Side-chain swaps in a minibinder against a STAS domain-containing protein

The target is a STAS domain-containing protein from Geodermatophilaceae.

Target sequence: MTSPRPLDPAVPGRGEGTTGPAVTTPADPAVLAPGAEIVLTVALPHGSITVDDGVLVLTGDVDTRLCRTWTAQRPPALDVHAVDAREVTFLGSPGLALLAELAEERGTRLPLWATDRAVLRPLRVTGLDRLFDVHRPD

Starting binder sequence: NKEKEKFKLALQFYKLFKKYQSAPPSERKDILKQMKQVAFSSEDIMPDYDDAFWELLEEKDDDEIDALLTNDDNDDELFDKIIKIKKR

In silico complex, binder last:
């Protein structure tokens, strides 16, 4: 009768929880840093506003309800260095005001990605395209 | 009438935005506060007016847009045009 021993060698050995290598990967310090995670998301059926790794990501219909919900839930200090509006299908007046407020808070021209005319037209009409560094397709 | 009052609210937002663009830094935060107040004041109104304004203004150059948004002389004509676009 061979003694069947319980084996648990795979539990920690080189796992993530006890691995010394996680300490030795300097590029990985951001893995556990707060700035490496999605900080806040406000989502409605038709659109969303998200801060993801310092990027303000807008999607869908950026209307009054979405912007009001965002304003009520956003932190007082928002560390954003870019805006991604490539998935926006409608950018209403409250969204334009939100972007103007961001530009005023940051005091510099942040990069802003936009592709749809539904975003580019309101940016041009209001002159908000001069407060951001707008990146378009082509 | 009530439709004209709704139009005036929507138009006020765009006029405030033009004022914001040309304002000295000391005035910008107050203008921005007014813009937010107007934009958030009527969620059932602004989307239709925004779309109609963008359709009307898409074909105009920057000088034409500035002229329309920096004085009140054209407001009645703008109302007539915007209402036709919304009606479609």
């Amino acid at each position: 009768m061979t003694s069947p021993r319980p084996l648990d060698p795979a539990v920690p050995g080189r796992g993530e929880g006890t691995t010394g290598p996680a300490v030795t990967t300097p590029a990985d310090p951001a893995v556990l840093a707060p700035g490496a995670e999605i900080v806040l998301t406000v989502a409605l059926p038709h659109g969303s506003i998200t801060v993801d790794d310092g990027v303000l990501v807008l999607t869908g219909d950026v209307d009054t309800r979405l912007c009001r919900t965002w304003t009520a839930q956003r932190p007082p200090a928002l560390d954003v260095h870019a805006v991604d509006a490539r998935e926006v299908t409608f950018l209403g007046s409250p969204g334009l005001a939100l972007l103007a407020e961001l530009a005023e808070e940051r005091g510099t021209r942040l990069p802003l990605w936009a592709t749809d005319r539904a975003v580019l037209r309101p940016l041009r009409v209001t002159g908000l395209d001069r407060l951001f560094d707008v990146h378009r397709p082509d | 009438n009530k439709e004209k009052e709704k139009f005036k609210l929507a138009l006020q937002f765009y006029k405030l935005f033009k004022k914001y663009q040309s304002a000295p830094p000391s005035e910008r935060k107050d203008i921005l506060k007014q813009m937010k107040q107007v934009a958030f004041s009527s969620e059932d109104i602004m989307p239709d007016y925004d779309d109609a304004f963008w359709e009307l203004l898409e074909e105009k150059d920057d000088d034409e847009i500035d002229a329309l948004l920096t004085n009140d002389d054209n407001d009645d004509e703008l109302f007539d045009k915007i209402i036709k676009i919304k009606k479609r």

Every structure and every effect on binding described here comes from computation rather than experiment.

1. With binder phenylalanine 40 changed to tryptophan, the target is predicted to be engaged less well than by the starting design, the current lead. Phe40, on helix 2, rests against target Cys67, Arg68 and Pro94 and makes a backbone hydrogen bond to Arg68. Trp40 touches Arg68 and Thr71 but gives up the rest, suggesting that its double ring is too broad for the site.

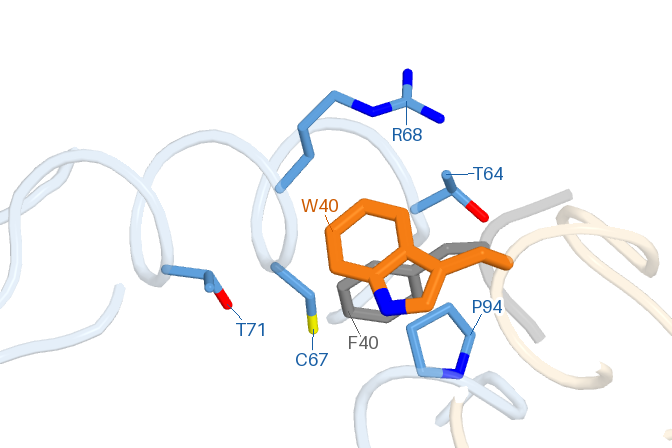
Phenylalanine 40 to tryptophan near target Cys67, Arg68, Thr71 and Pro94, with the old side chain gray, the new one orange and target residues blue. In every panel, a dashed line is a polar contact in that particular model; the text goes by what most predictions agree on, which may be fewer bonds.

2. Bearing a swap of tyrosine 20 to alanine, the binder is expected to bind less strongly than the current lead. Tyr20, on helix 1, hydrogen-bonds to target Glu104. Alanine makes no lasting contact, probably because a methyl group cannot span the gap.

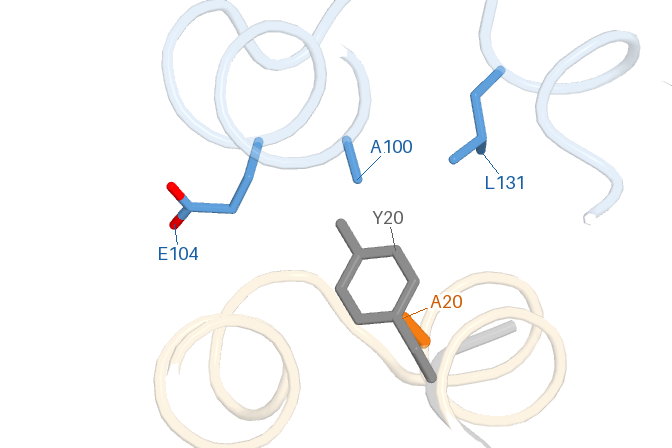
Tyrosine 20 to alanine near target Ala100, Glu104 and Leu131.

3. The phenylalanine 40 to tyrosine variant should roughly keep the predicted affinity of the current lead. Tyr40 preserves the packing against target Cys67, Arg68 and Pro94 and adds Thr64, though the backbone hydrogen bond goes. A single ring apparently fits with or without a hydroxyl. Phe40 stays.

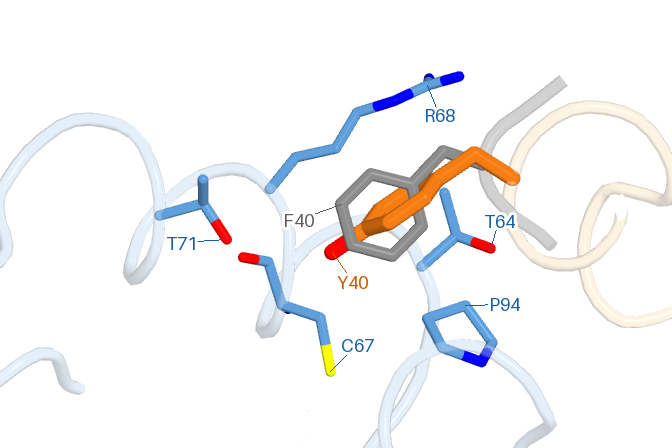
Phenylalanine 40 to tyrosine near target Thr64, Cys67, Arg68 and Pro94.

4. As for phenylalanine 17 to tyrosine, the modelled binder holds the target more loosely. Phe17, on helix 1, lies against target Leu96, Ala100, Thr126 and Leu128. Tyr17 hydrogen-bonds to the Leu128 backbone and touches Gly127 but leaves Leu96 and Ala100, while binder Asp62 loses its salt bridge to target Arg124. Satisfying the hydroxyl seems to draw the ring off its nonpolar seat.

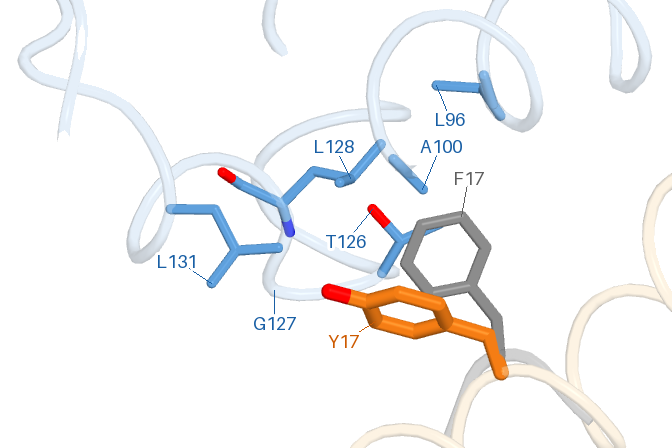
Phenylalanine 17 to tyrosine near target Leu96, Ala100, Thr126, Gly127 and Leu128.

5. After a swap of tyrosine 20 to aspartate, the computed affinity is lower. The hydrogen bond to target Glu104 disappears, and Asp20 finds no stable partner. Its charge is a poor match for glutamate, but since alanine also falls short, lost reach may be explanation enough.

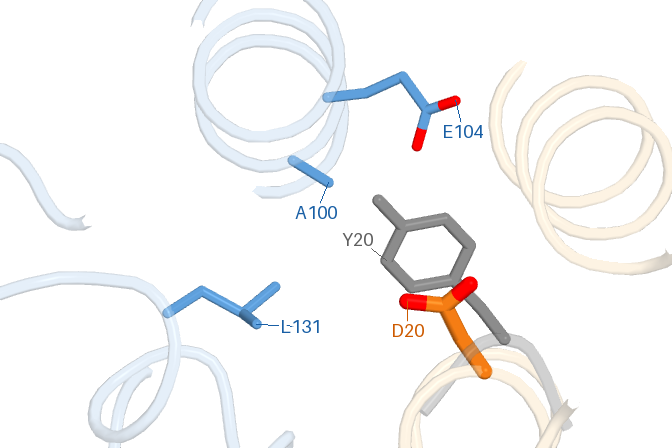
Tyrosine 20 to aspartate near target Ala100, Glu104 and Leu131.

6. The binder carrying proline 47 to arginine is predicted to outperform the current lead. Pro47, on helix 3, contacts only target Phe90. Arg47 keeps that packing and adds a salt bridge to target Asp61, so a long, positively charged side chain appears to serve both neighbours. This variant becomes the current lead.

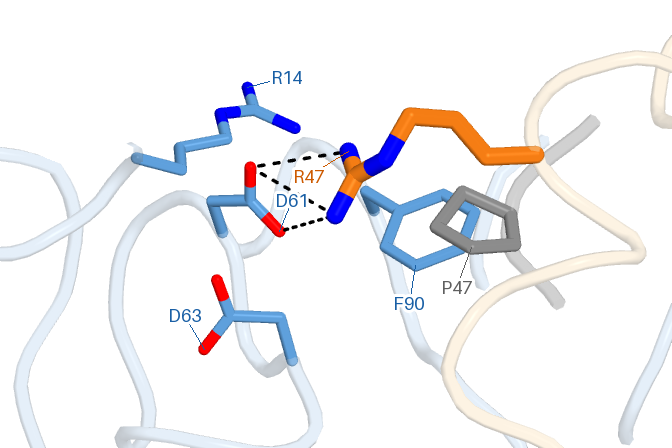
Proline 47 to arginine near target Asp61, Asp63 and Phe90, with the old binder laid onto the new pose.

7. With aspartate 62 changed to glutamate, the target is engaged about as well as by the current lead, according to the prediction. On helix 4, Asp62 forms a salt bridge with target Arg124, whereas the longer Glu62 pairs with Arg130. One ion pair seems to stand in for another, and the swap is not kept.

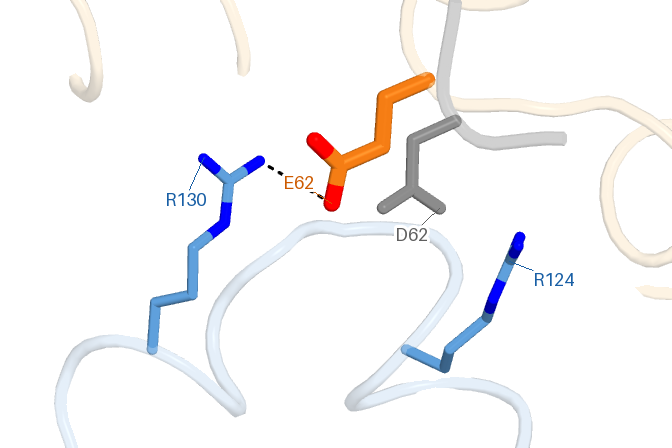
Aspartate 62 to glutamate near target Arg124 and Arg130.

8. Bearing arginine 47 to isoleucine, the binder is predicted to bind less strongly. Isoleucine cannot form the salt bridge to target Asp61 and only grazes Phe90. This suggests that arginine's advantage lies in its charge and reach, and that simply replacing the original proline is not enough. Arg47 stays.

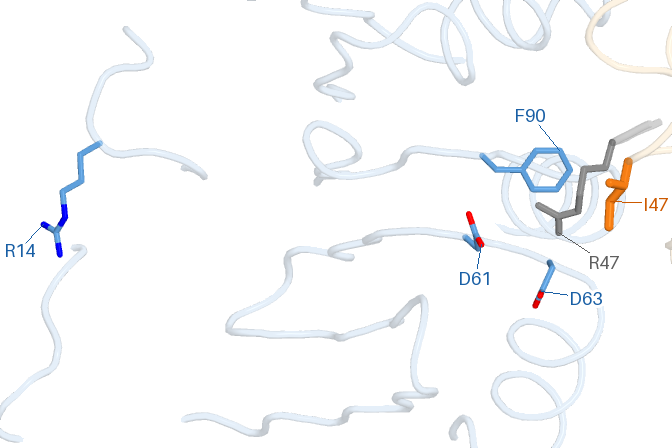
Arginine 47 to isoleucine near target Asp61, Asp63 and Phe90.

9. The lysine 29 to tyrosine variant is expected to keep about the affinity of the current lead. Lys29, on helix 2, only brushes target Glu104, and Tyr29 has no persistent contact. There is apparently little to lose here, and the lead is unchanged.

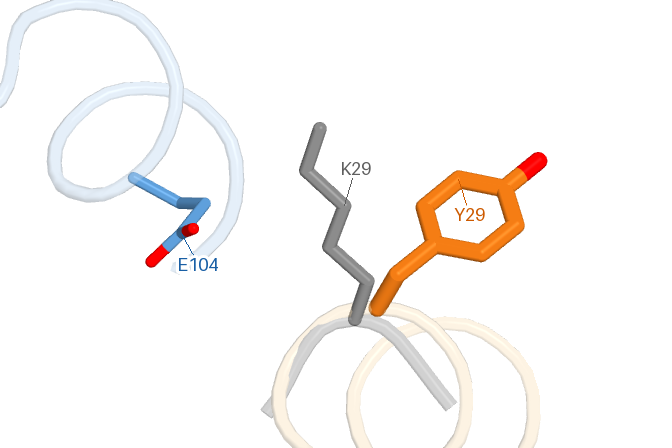
Lysine 29 to tyrosine near target Glu104.

10. As for aspartate 44 to tyrosine, the modelled binder holds the target much as the current lead does. Asp44, on helix 3, has only a glancing contact with target Thr64, and Tyr44 settles against no target residue. A large ring seems to offer nothing without a surface to meet, and Asp44 remains.

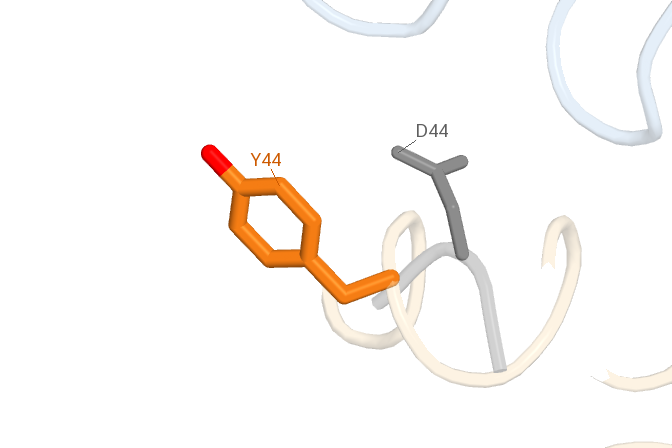
Aspartate 44 to tyrosine, with the old binder laid onto the new pose and no target residue close enough to draw.

11. After glutamate 43 to histidine, the predicted affinity is about the same. In the current lead, Glu43 on helix 3 just skims target Thr64 and Ser93, and His43 skims Thr64 alone. The acid appears dispensable, but the swap gains nothing and is set aside.

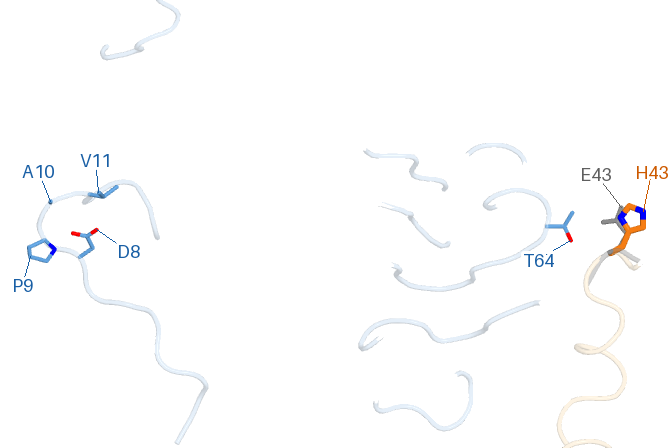
Glutamate 43 to histidine near target Asp8, Pro9, Ala10, Val11 and Thr64.

12. The binder carrying glutamate 43 to leucine roughly matches the current lead in computed binding. Leu43 makes only faint contact with target Thr64 and Arg68. Acidic, polar and nonpolar side chains fare alike here, probably because none is closely engaged. Glu43 is retained.

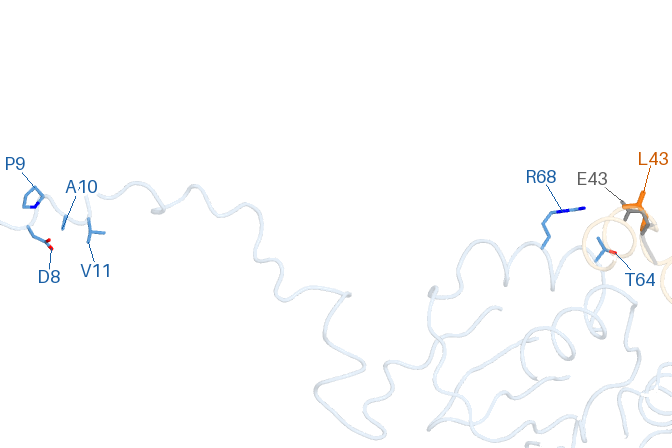
Glutamate 43 to leucine near target Thr64, Arg68 and the stretch from Asp8 to Val11.

13. With glutamate 58 changed to aspartate, the target is predicted to be engaged about as well as before. Glu58, on helix 3, forms salt bridges with target Arg117 and Arg121. The shorter Asp58 loses Arg117 but both pairs with and lies against Arg121, which appears sufficient. The current lead keeps Glu58.

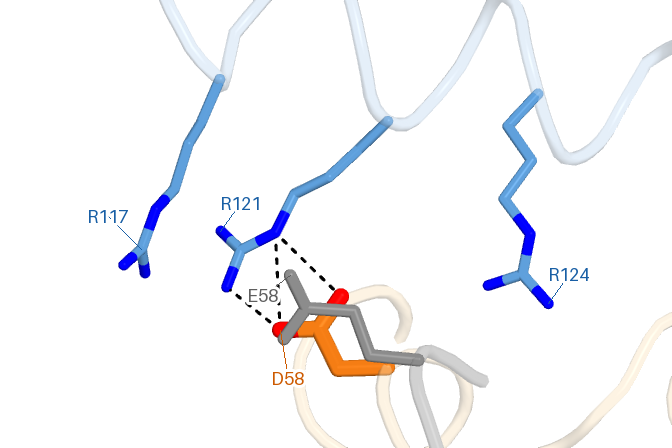
Glutamate 58 to aspartate near target Arg117, Arg121 and Arg124.

14. Bearing tryptophan 54 to phenylalanine, the binder is expected to bind more strongly. In the current lead, Trp54 on helix 3 sits against target Arg121, Pro122 and Val125. Phe54 keeps these contacts and also reaches Gly92 and Leu96, while binder Asp50 gains contact with Gly92. The smaller ring plausibly nestles further into this largely nonpolar patch. This variant becomes the current lead.

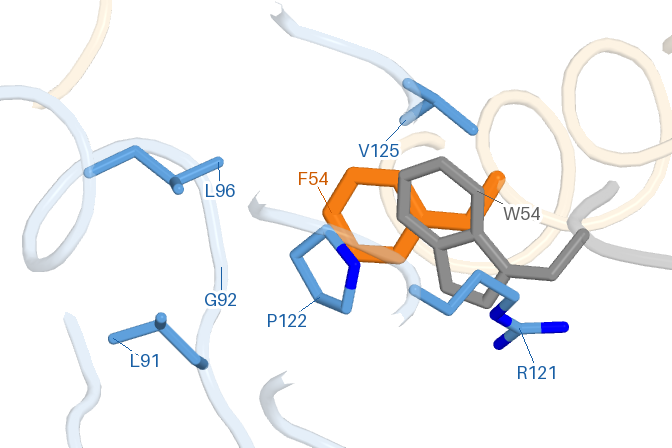
Tryptophan 54 to phenylalanine near target Gly92, Leu96, Arg121, Pro122 and Val125.

15. The phenylalanine 40 to glutamate variant is predicted to lose affinity. Glu40 retains the backbone hydrogen bond to target Arg68 and touches Thr64, but the packing against Cys67, Arg68 and Pro94 is gone. No salt bridge forms despite the nearby arginine, so the site seems to favor nonpolar bulk over a complementary charge.

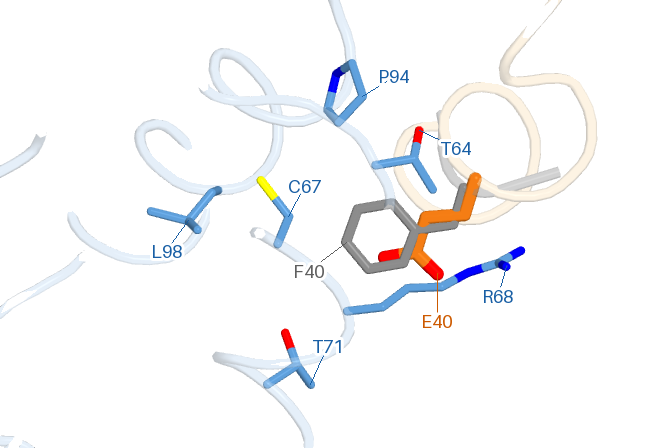
Phenylalanine 40 to glutamate near target Thr64, Cys67, Arg68 and Pro94.

16. As for tyrosine 20 to phenylalanine, modelled binding is much like that of the current lead. Tyr20 here hydrogen-bonds to target Glu104 and lies against Glu104 and Leu131. Phe20 lacks the bond but rests on Ala100 and Glu104, and binder Arg28 gains a salt bridge to Glu104. Set beside alanine and aspartate, this suggests that the ring matters more than the hydroxyl, though Arg28 may compensate. Tyr20 stays.

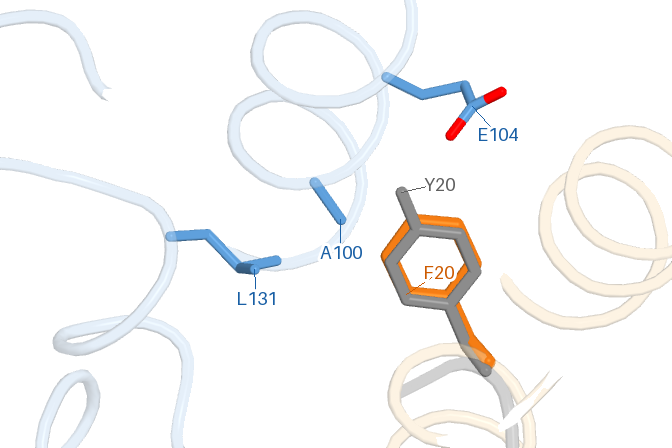
Tyrosine 20 to phenylalanine near target Ala100, Glu104 and Leu131.

17. After proline 25 to serine, the computed affinity is essentially the same. Neither residue, on helix 2, holds a contact with the target, which probably explains the indifference. The current lead stands.

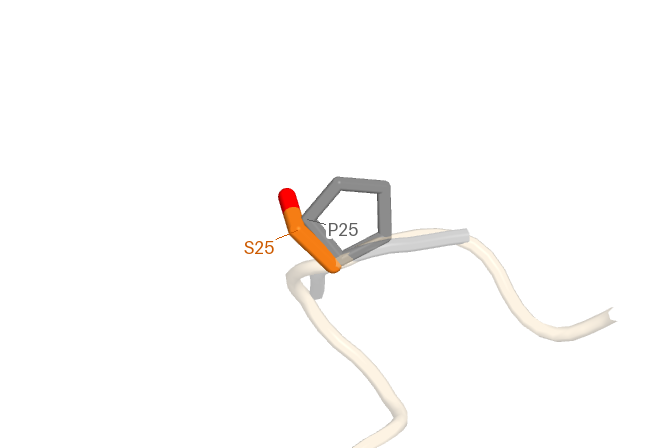
Proline 25 to serine, with no target residue close enough to draw.

18. The binder carrying phenylalanine 40 to leucine is predicted to bind about as well as the current lead. Leu40 reproduces the packing against target Cys67, Arg68 and Pro94, along with the backbone hydrogen bond. Aromaticity thus seems optional: leucine and tyrosine keep all three packing partners and hold level, whereas tryptophan and glutamate do not. Phe40 is retained.

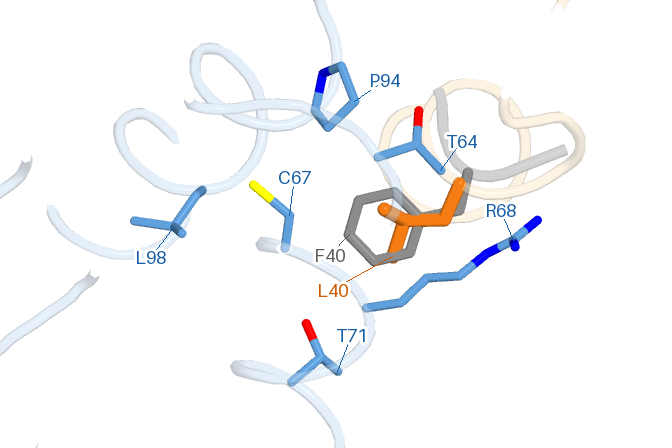
Phenylalanine 40 to leucine near target Cys67, Arg68, Pro94 and Leu98.

The best design overall is variant 14, which combines proline 47 to arginine with tryptophan 54 to phenylalanine. Its modelled interface is confident, and it is predicted to bind far better than the starting design.

Final binder sequence: NKEKEKFKLALQFYKLFKKYQSAPPSERKDILKQMKQVAFSSEDIMRDYDDAFFELLEEKDDDEIDALLTNDDNDDELFDKIIKIKKR

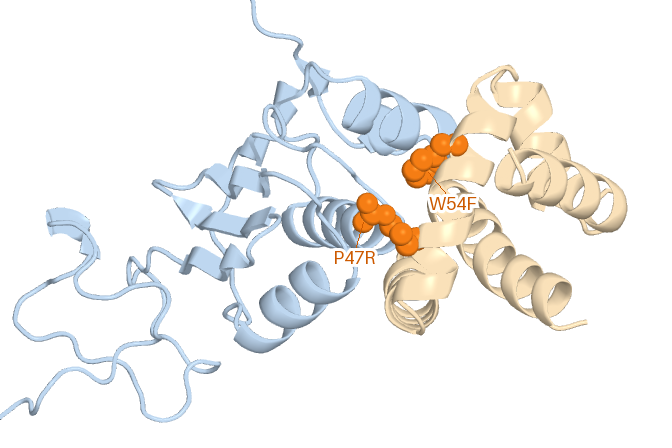
The whole final complex, with the target pale blue, the binder pale orange and the side chains that differ from the start as orange spheres.

Against this target, the predictions favor well-fitted hydrophobic side chains at four binder positions. Phenylalanine suits position 17, against target Leu96, Ala100, Thr126 and Leu128, and position 54, against Gly92, Leu96, Pro122 and Val125. Position 40 takes phenylalanine, tyrosine or leucine over target Cys67, Arg68 and Pro94, and position 20 takes tyrosine or phenylalanine beside target Glu104.

Among charged residues, the predictions favor arginine at binder position 47, where it reaches both target Asp61 and Phe90. Either acid serves at 58 and 62, facing the target's arginines. Binder Phe13, Lys36, Asp50 and Leu57 also contact the target, but no swap tests their importance, and the swaps at the marginal positions 25, 29, 43 and 44 make little difference.

The predictions disfavor tryptophan at binder positions 40 and 54, tyrosine at 17, alanine or aspartate at 20, glutamate at 40, and proline or isoleucine at 47. Added bulk or a new hydrogen bond does not appear to repay the loss of close packing.